Substitutions in a minibinder against ATP synthase subunit delta

The binder covered a mostly helical surface of ATP synthase subunit delta from Flavobacteriales, where hydrophobic patches lay among basic and acidic side chains. Nothing was measured: every structure and effect described here came from computational prediction.

Target sequence: MAHYWVAKRYAKGLMDFLESSPEKEDIVMKEIKQLGELLREKEDLRNFFNSPVLEHRKMTAIMNEVFKDFTEETRNFLSLIIKQGRSRAIESIASEVMKLYRKKHKIEKATITSAYPLDDNQINAIIEKAKAGLPMGTTVEVTNRVNPDLIGGFVLRLADTQVDASLKTKLENIKKEFETKQHFIPKI

Starting binder, 89 residues: QDEEEDDEDESEIERQLRKAIRPADEDDDDDYEREARARGKDGRPMSEEELRRIAEAILRFVFPEKSPKMAKRLEKLRRIVRELLEDEQ

In silico complex, binder last:
């Protein structure tokens, strides 16, 4: 909440800037996505940008060396956030940038949690069926995760929708039927 | 050209970014600034050793391979930290 308006202002500004430099959009988004992931994973990076006592000049100098391989566009964006005293919001800003980018390009995130690793054909089949409920032209960015506790099948999360096609859930439903009626021997 | 030569070394990219970012309305950042003041009361100065440790940990994470290139970047980072602290004298 404290970072909501800061994140919106800076994220919109970056996206507007990139409209004037569209050839840089893809690489900057890749770098912002990577930065966001690093901030979620590494407490030291969060502590660095959140430091209440580190001078802006020092923070900028260290940031530029650590992220030397990032483009000038991304490094200048981070430097500006630091210079304007908003470094504690960098994680929120990165998240909002990715949100705006996905919205602009009609990209929906999908997570498939499956009992076993899925190959590309299986993933594509699940996504193709799920796309029927999405606007025409929507691209889906897929992450596959594995959770053996599902026993079999998968759980798909797409936007605000969840489809549970796991064997775990099917067995739980069969168990409920036994508790209310005579036993049933399922075919496997 | 009569461009206002700023007294700072702002790049063209930074200037364009600053123009693209809407200025905060009067109340936009109130929660952010309130949080910043509360944290500042409890913060203690970061020592040179703490700053160096954090910066090196981040660099090793971002650039994880153990190589002569990694060693060179660590040495440069240590020099940067030392120079920044010396400039305060």
């Amino acid at each position: 909440m404290a970072h909501y308006w800061v994140a919106k202002r800076y994220a919109k500004g970056l996206m507007d800037f990139l409209e004037s430099s569209p050839e840089k959009e893809d690489i900057v988004m890749k770098e912002i996505k990577q930065l966001g992931e690093l901030l979620r994973e590494k407490e030291d990076l969060r502590n660095f940008f959140n430091s209440p006592v580190l001078e802006h000049r020092k923070m900028t100098a260290i940031m530029n060396e650590v992220f030397k391989d990032f483009t000038e566009e991304t490094r200048n964006f981070l430097s500006l956030i630091i210079k304007q005293g908003r470094s504690r919001a960098i994680e929120s800003i990165a998240s909002e940038v990715m949100k705006l980018y996905r919205k602009k390009h009609k990209i929906e995130k999908a997570t498939i949690t499956s009992a076993y690793p899925l190959d590309d054909n299986q993933i594509n089949a699940i996504i193709e069926k799920a796309k029927a409920g999405l606007p025409m032209g929507t691209t889906v960015e897929v992450t596959n995760r594995v959770n053996p506790d599902l026993i079999g099948g998968f759980v798909l999360r797409l936007a605000d929708t969840q489809v549970d096609a796991s064997l775990k859930t099917k067995l739980e439903n069969i168990k409920k039927e036994f508790e209310t009626k005579q036993h049933f021997i399922p075919k496997i | 050209q009569d461009e206002e030569e700023d007294d700072e070394d702002e790049s063209e990219i930074e200037r364009q970014l600053r123009k693209a970012i809407r200025p905060a309305d009067e109340d936009d950042d109130d929660d952010y600034e309130r949080e910043a003041r509360a944290r500042g009361k409890d913060g203690r100065p970061m020592s040179e050793e703490e700053l160096r440790r954090i910066a090196e940990a981040i660099l090793r994470f971002v650039f994880p391979e153990k190589s002569p290139k990694m060693a060179k970047r660590l040495e440069k980072l240590r020099r940067i930290v030392r120079e920044l602290l010396e400039d305060e004298q």

Binder helix 1 and the following loop lay along target Y10, F17 and L80, and helix 2 met target R9, R86 and R88. Helix 3 covered target F48, I62 and V66, while helix 4 faced target E65. Each mutant was built on the incumbent, the best design so far, and compared with it.

Mutant 1 combined I13F, R39S, L59V and L77N. In helix 1, I13 had touched target F17, E72, E73 and N76; R39 in helix 2 lay against target R88, L59 in helix 3 grazed target V66, and L77 in helix 4 met target E65. The set was predicted to weaken binding greatly. No reliable complex emerged, leaving the responsible substitution unidentified.

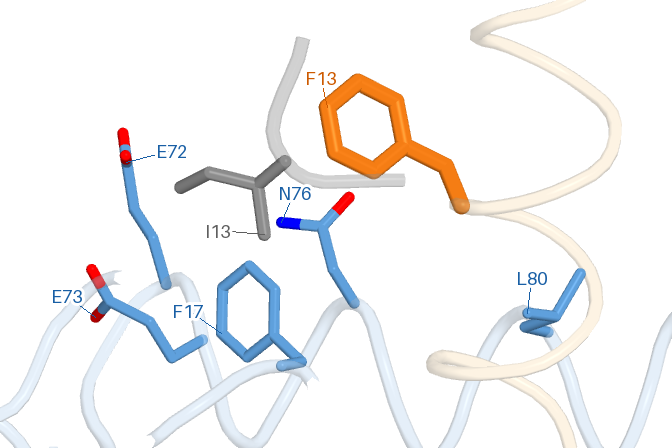
I13F overlaid on the earlier pose near target F17, E72, E73 and N76, with the old side chain gray, the new one orange and target residues blue. Throughout, dashed lines are the polar contacts of just the one model drawn; some don't hold up in repeat predictions, and the text doesn't count them.

Mutant 2 carried I21W and R22W in the loop after helix 1. I21 had rested on target Y10 and L80, and R22 had hydrogen-bonded through its backbone to target R9. The pair appeared highly detrimental to predicted binding. The model could not place the binder with confidence, perhaps because adjacent tryptophans were too bulky here.

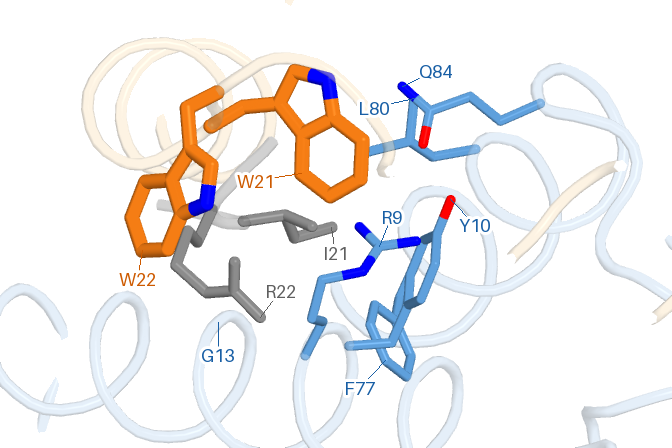
I21W and R22W overlaid on the earlier pose, with target R9, Y10, G13 and L80.

Mutant 3 carried I58L in helix 3, where isoleucine touched target L45, F48 and V66, and L84P in the final loop, where leucine touched target K58, A61 and I62. The mutations boosted predicted affinity, and both were carried forward. L58 kept its partners and added target D44. P84 only brushed target K58, but binder L77 and I80 gained target I62 and A61, respectively, suggesting that helix 4 had settled more closely.

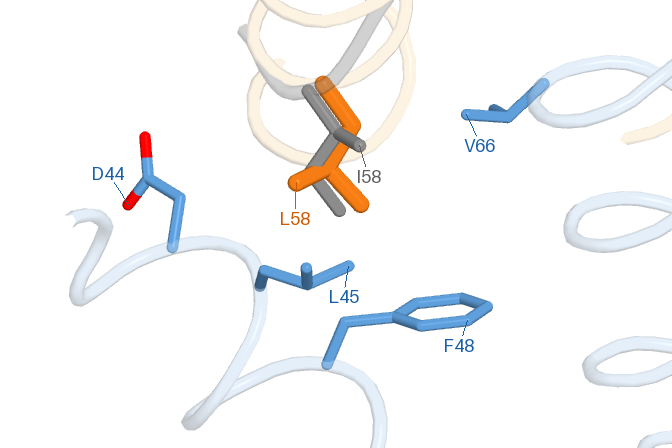
I58L with target D44, L45, F48 and V66.

Mutant 4 paired two loop substitutions, I21F and R44N. I21 now sat against target Y10 and G13, while R44 skimmed target V53. The variant's modelled affinity probably sank far below the incumbent's. No dependable pose was found. Like tryptophan, phenylalanine may have been too large at position 21, although neither was tested alone.

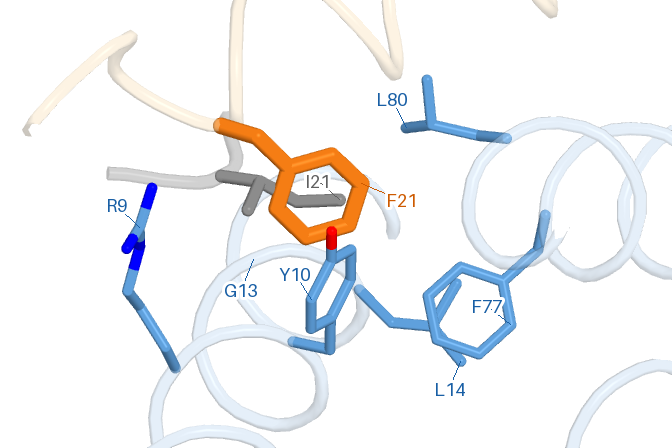
I21F with target Y10, G13, F77 and L80.

Mutant 5 combined A55V in helix 3 with I80D in helix 4. A55 had grazed target I62 and V66, and I80 had lain against target A61, I62 and E65. Together they weakened predicted binding sharply. V55 reached target I62, but D80 held no steady contact. A carboxylate probably suited neither the nonpolar patch nor the neighboring target glutamate.

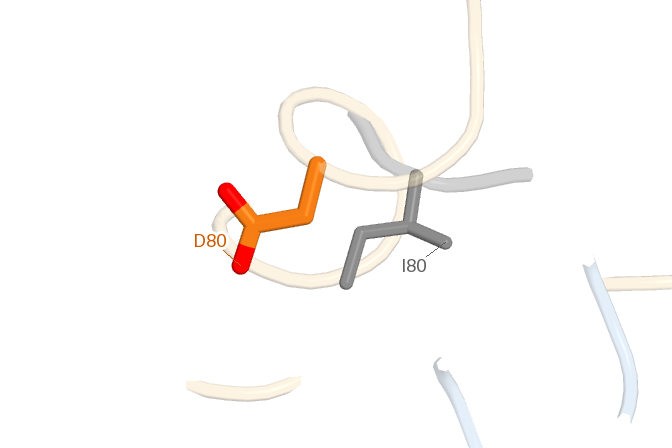
I80D, with the old binder overlaid on the new pose and no target residue near enough to draw.

Mutant 6 carried Y32A and L85M. Y32 in helix 2 had nestled among target H3, V6, G85, R86 and R88, hydrogen-bonding to the backbone of G85 and R88; L85 in the final loop touched target R57. In the model, the pair appeared severely detrimental to binding. M85 added target K58, but A32 lost its hold, and binder D29 lost its salt bridges to target R9 and R86. The ring had probably anchored helix 2.

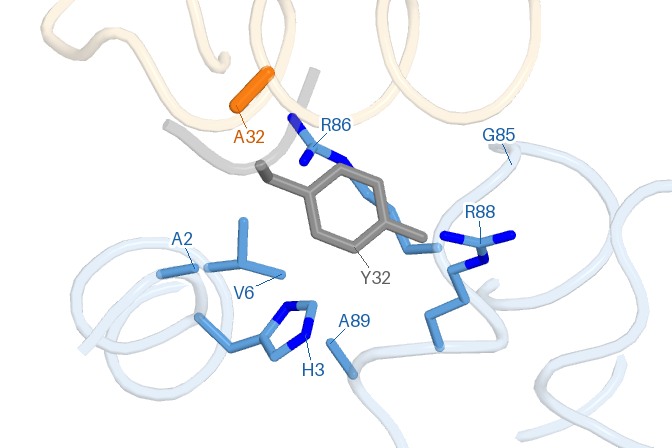
Y32A with target H3, V6, G85, R86 and R88.

Mutant 7 carried R22E and E33T. Loop residue R22 had supplied the backbone hydrogen bond to target R9, and E33 in helix 2 a salt bridge to target R86. The mutations badly compromised computed affinity. E22 made no lasting contact despite its complementary charge, and T33 only brushed target R86. Binder Y32 also left target V6, so removing the salt bridge may have loosened helix 2.

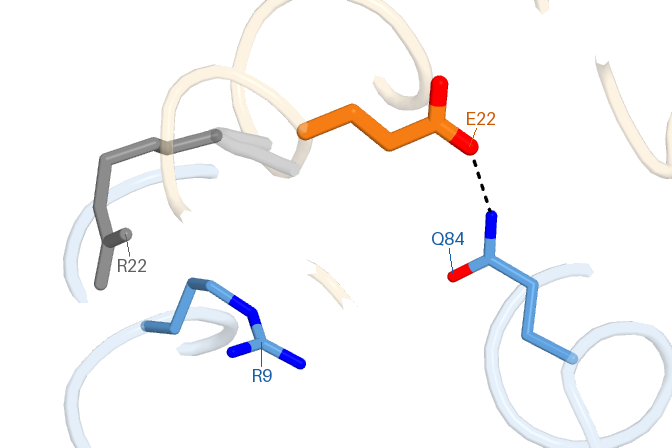
R22E with target R9 and Q84.

Mutant 8 combined Y32K and L85I, replacing the tyrosine beside target H3, V6 and R86 and the leucine on target R57. Its predicted affinity probably fell well below the incumbent's. I85 added target K58, while K32 retained only target R86, a like charge. Lysine presumably lacked the ring's broad surface and was repelled by this basic site.

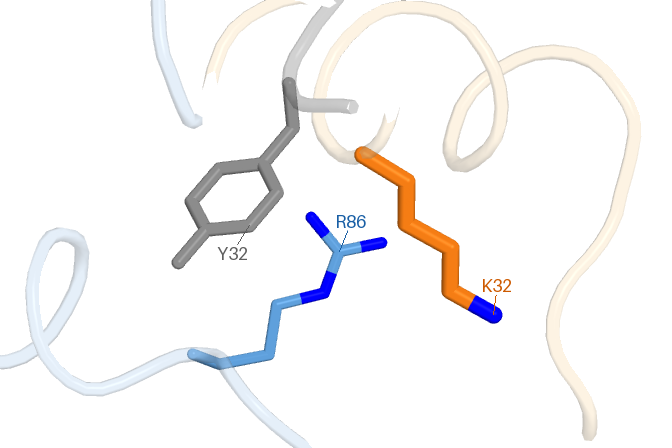
Y32K beside target R86, with the old binder overlaid on the new pose.

Mutant 9 carried D2T, in the first loop and without steady target contact, and F61W in helix 3, where phenylalanine touched target L38 and K42. The pair had no clear effect on predicted binding and was not kept. T2 remained free, and W61 exchanged target L38 for D44, apparently an even trade.

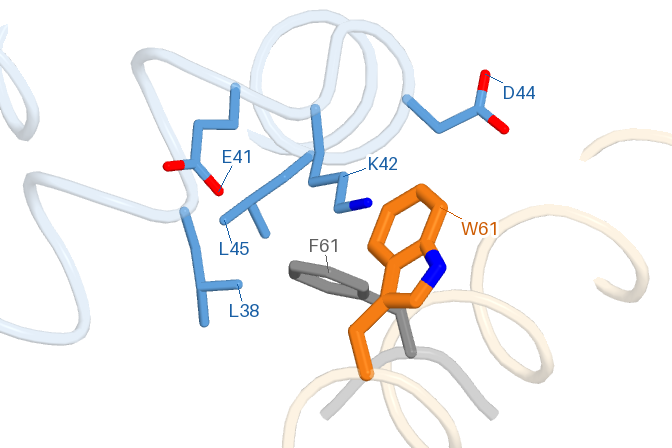
F61W with target L38, K42 and D44.

Mutant 10 combined R18G, D28I, Y32F and F63L. R18 in helix 1 had touched target L80 near K83. In helix 2, D28 met target W5 and Y32 filled its site by target H3, V6 and R86; loop residue F63 grazed target D69. The set appeared inconsequential for modelled binding and was dropped. G18 almost lost target L80, I28 added target A2, and L63 changed little. F32 lost the hydrogen bonds to the target backbone but kept most neighbors, suggesting that the ring mattered more than the hydroxyl.

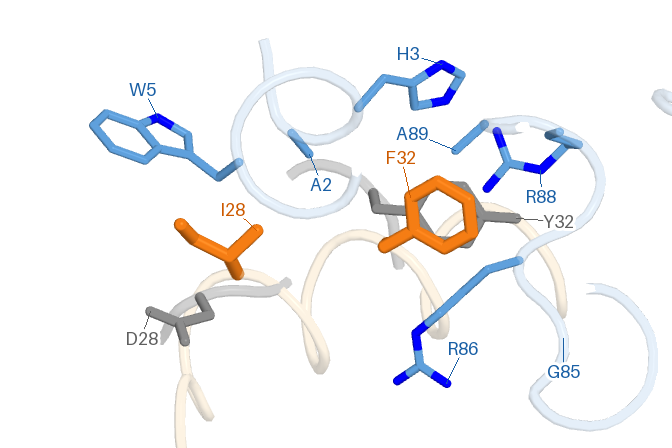
Y32F and D28I with target A2, H3, W5, R86 and R88.

Mutant 11 carried R39L in helix 2 and K76R in helix 4. R39 had lain against the like-charged target R88, and K76 had formed a salt bridge with target E65, near K68. The mutations boosted predicted affinity, and this became the incumbent. R76 reproduced the lysine's contacts, while L39 still touched target R88 without the repulsion. That relief, with nonpolar contact preserved, may explain the gain; serine in mutant 1 had also removed the charge, but was smaller and came with other changes.

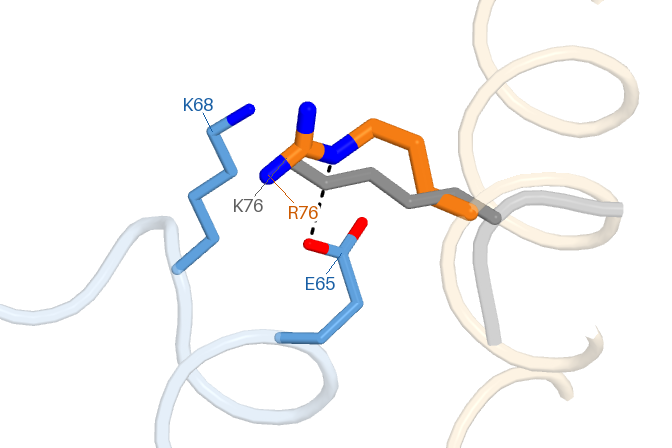
K76R with target E65 and K68.

Mutant 12 combined D29W, E35Y, L51I and E86Y. In helix 2, D29 had formed salt bridges with target R9 and R86, and E35 with target R88. L51 in helix 3 touched target F48, L54, K58 and I62, while loop residue E86 had no steady partner. The variant's computed affinity probably dropped far below the incumbent's. Its placement was unreliable, and losing acids that faced target arginines was one plausible cause.

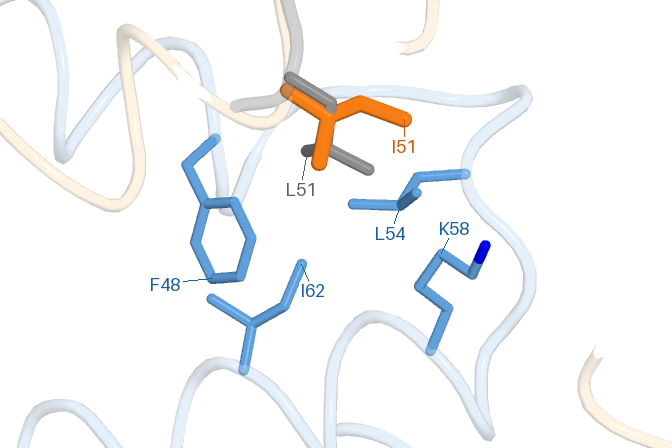
L51I with target F48, L54, K58 and I62.

Mutant 13 paired Q1G, at the free N-terminus, with F61W, again replacing the ring on target L38 and K42. Predicted binding was essentially unchanged, and the incumbent stayed. G1 made no steady contact, and W61 again touched target K42 and D44, suggesting room for either aromatic residue.

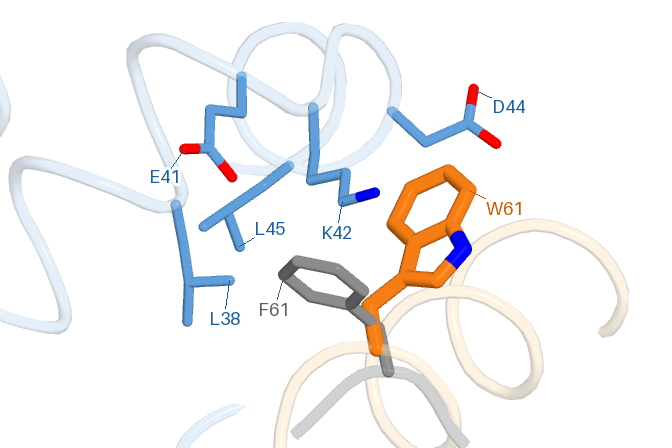
F61W with target L38, E41, K42 and D44.

Mutant 14 carried E14Q and L58P. E14 in helix 1 had touched target N76 and formed a salt bridge with target K83; L58 in helix 3 lay against target D44, L45, F48 and V66. The pair appeared strongly detrimental to predicted binding. No trustworthy pose resulted. Proline may have broken the helix, and glutamine could not preserve the charge pair.

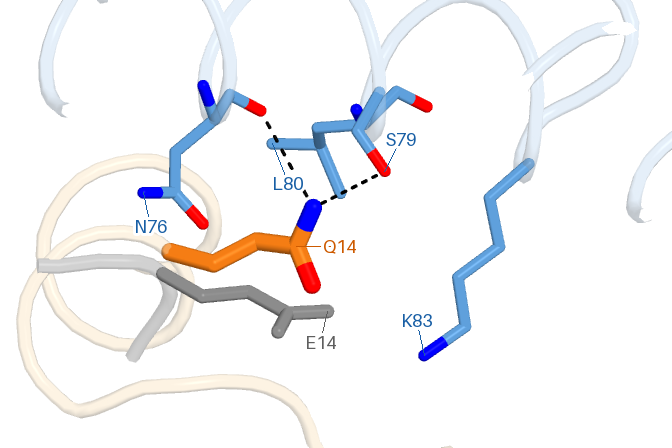
E14Q with target N76, S79, L80 and K83.

Mutant 15 carried the loop substitutions I21A and E86A. I21 had touched target Y10, G13 and F77, while E86 had no steady contact. The mutations heavily compromised modelled affinity. A21 kept only target Y10 of those partners and took over the backbone hydrogen bond to target R9 from binder R22. With A86 still free, an underfilled site at position 21 seemed the likelier cause.

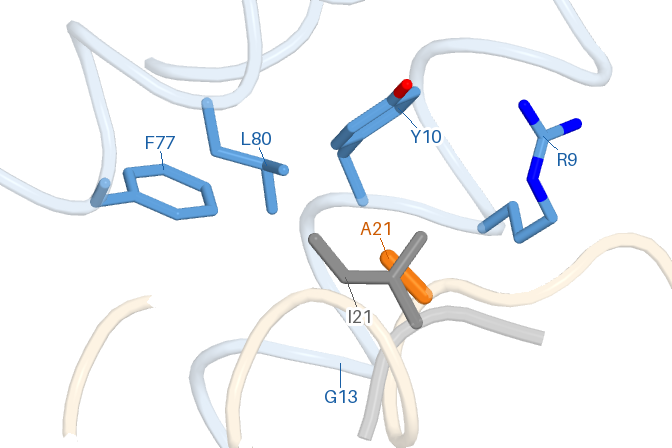
I21A with target R9, Y10, G13 and F77.

Mutant 16 combined G40A, M46F, L58A and F61W. G40 in helix 2 had grazed target P52, and loop residue M46 target S51 and V53. In helix 3, L58 touched target D44, L45, F48 and V66, and F61 touched target L38 and K42. The variant's predicted affinity probably rose above the incumbent's, and all four were kept. A40 brushed target P52 and V53, F46 settled against target F48 and S51, A58 retained only target V66, and W61 only target K42. The new ring may have offset the smaller residue at 58, and alanine suits helices, but no substitution could be credited alone.

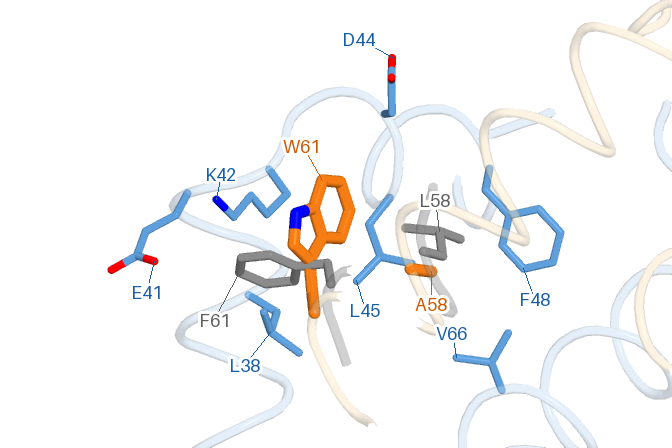
L58A and F61W with target K42, L45, F48 and V66.

Mutant 16 was the best overall, with a confidently modelled interface and much stronger predicted binding than the start. Its net substitutions were R39L, G40A, M46F, I58A, F61W, K76R and L84P.

Final binder: QDEEEDDEDESEIERQLRKAIRPADEDDDDDYEREARALAKDGRPFSEEELRRIAEAALRWVFPEKSPKMAKRLERLRRIVREPLEDEQ

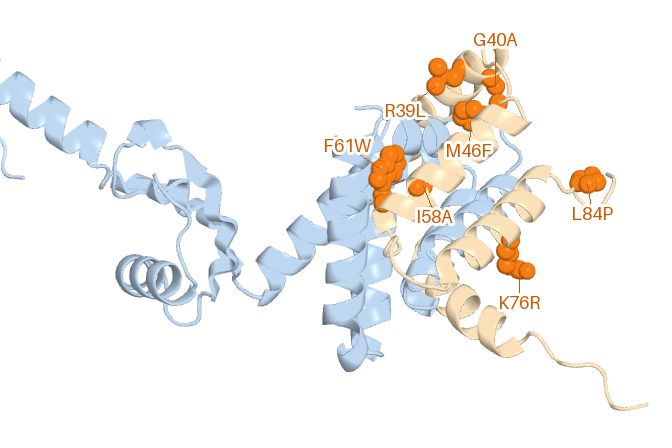
The final complex, with the target pale blue, the binder pale orange and side chains differing from the start as orange spheres.

Although substitutions were always tested in groups, the predictions favored a medium aliphatic residue at binder position 21, against target Y10, G13 and F77, and an aromatic ring at 32, among target H3, V6 and R86. They favored acids at 14, 29, 33 and 35, facing target K83, R9, R86 and R88, with leucine at 39 and a basic residue at 76 opposite target E65. Around target F48, I62 and V66, the preferred designs had nonpolar side chains at binder 46, 51, 58, 77 and 80, while 61 accepted either phenylalanine or tryptophan. The predictions argued against aromatics or alanine at 21, alanine or lysine at 32, aspartate at 80, proline within helix 3, and removing the acids paired with the target's basic residues.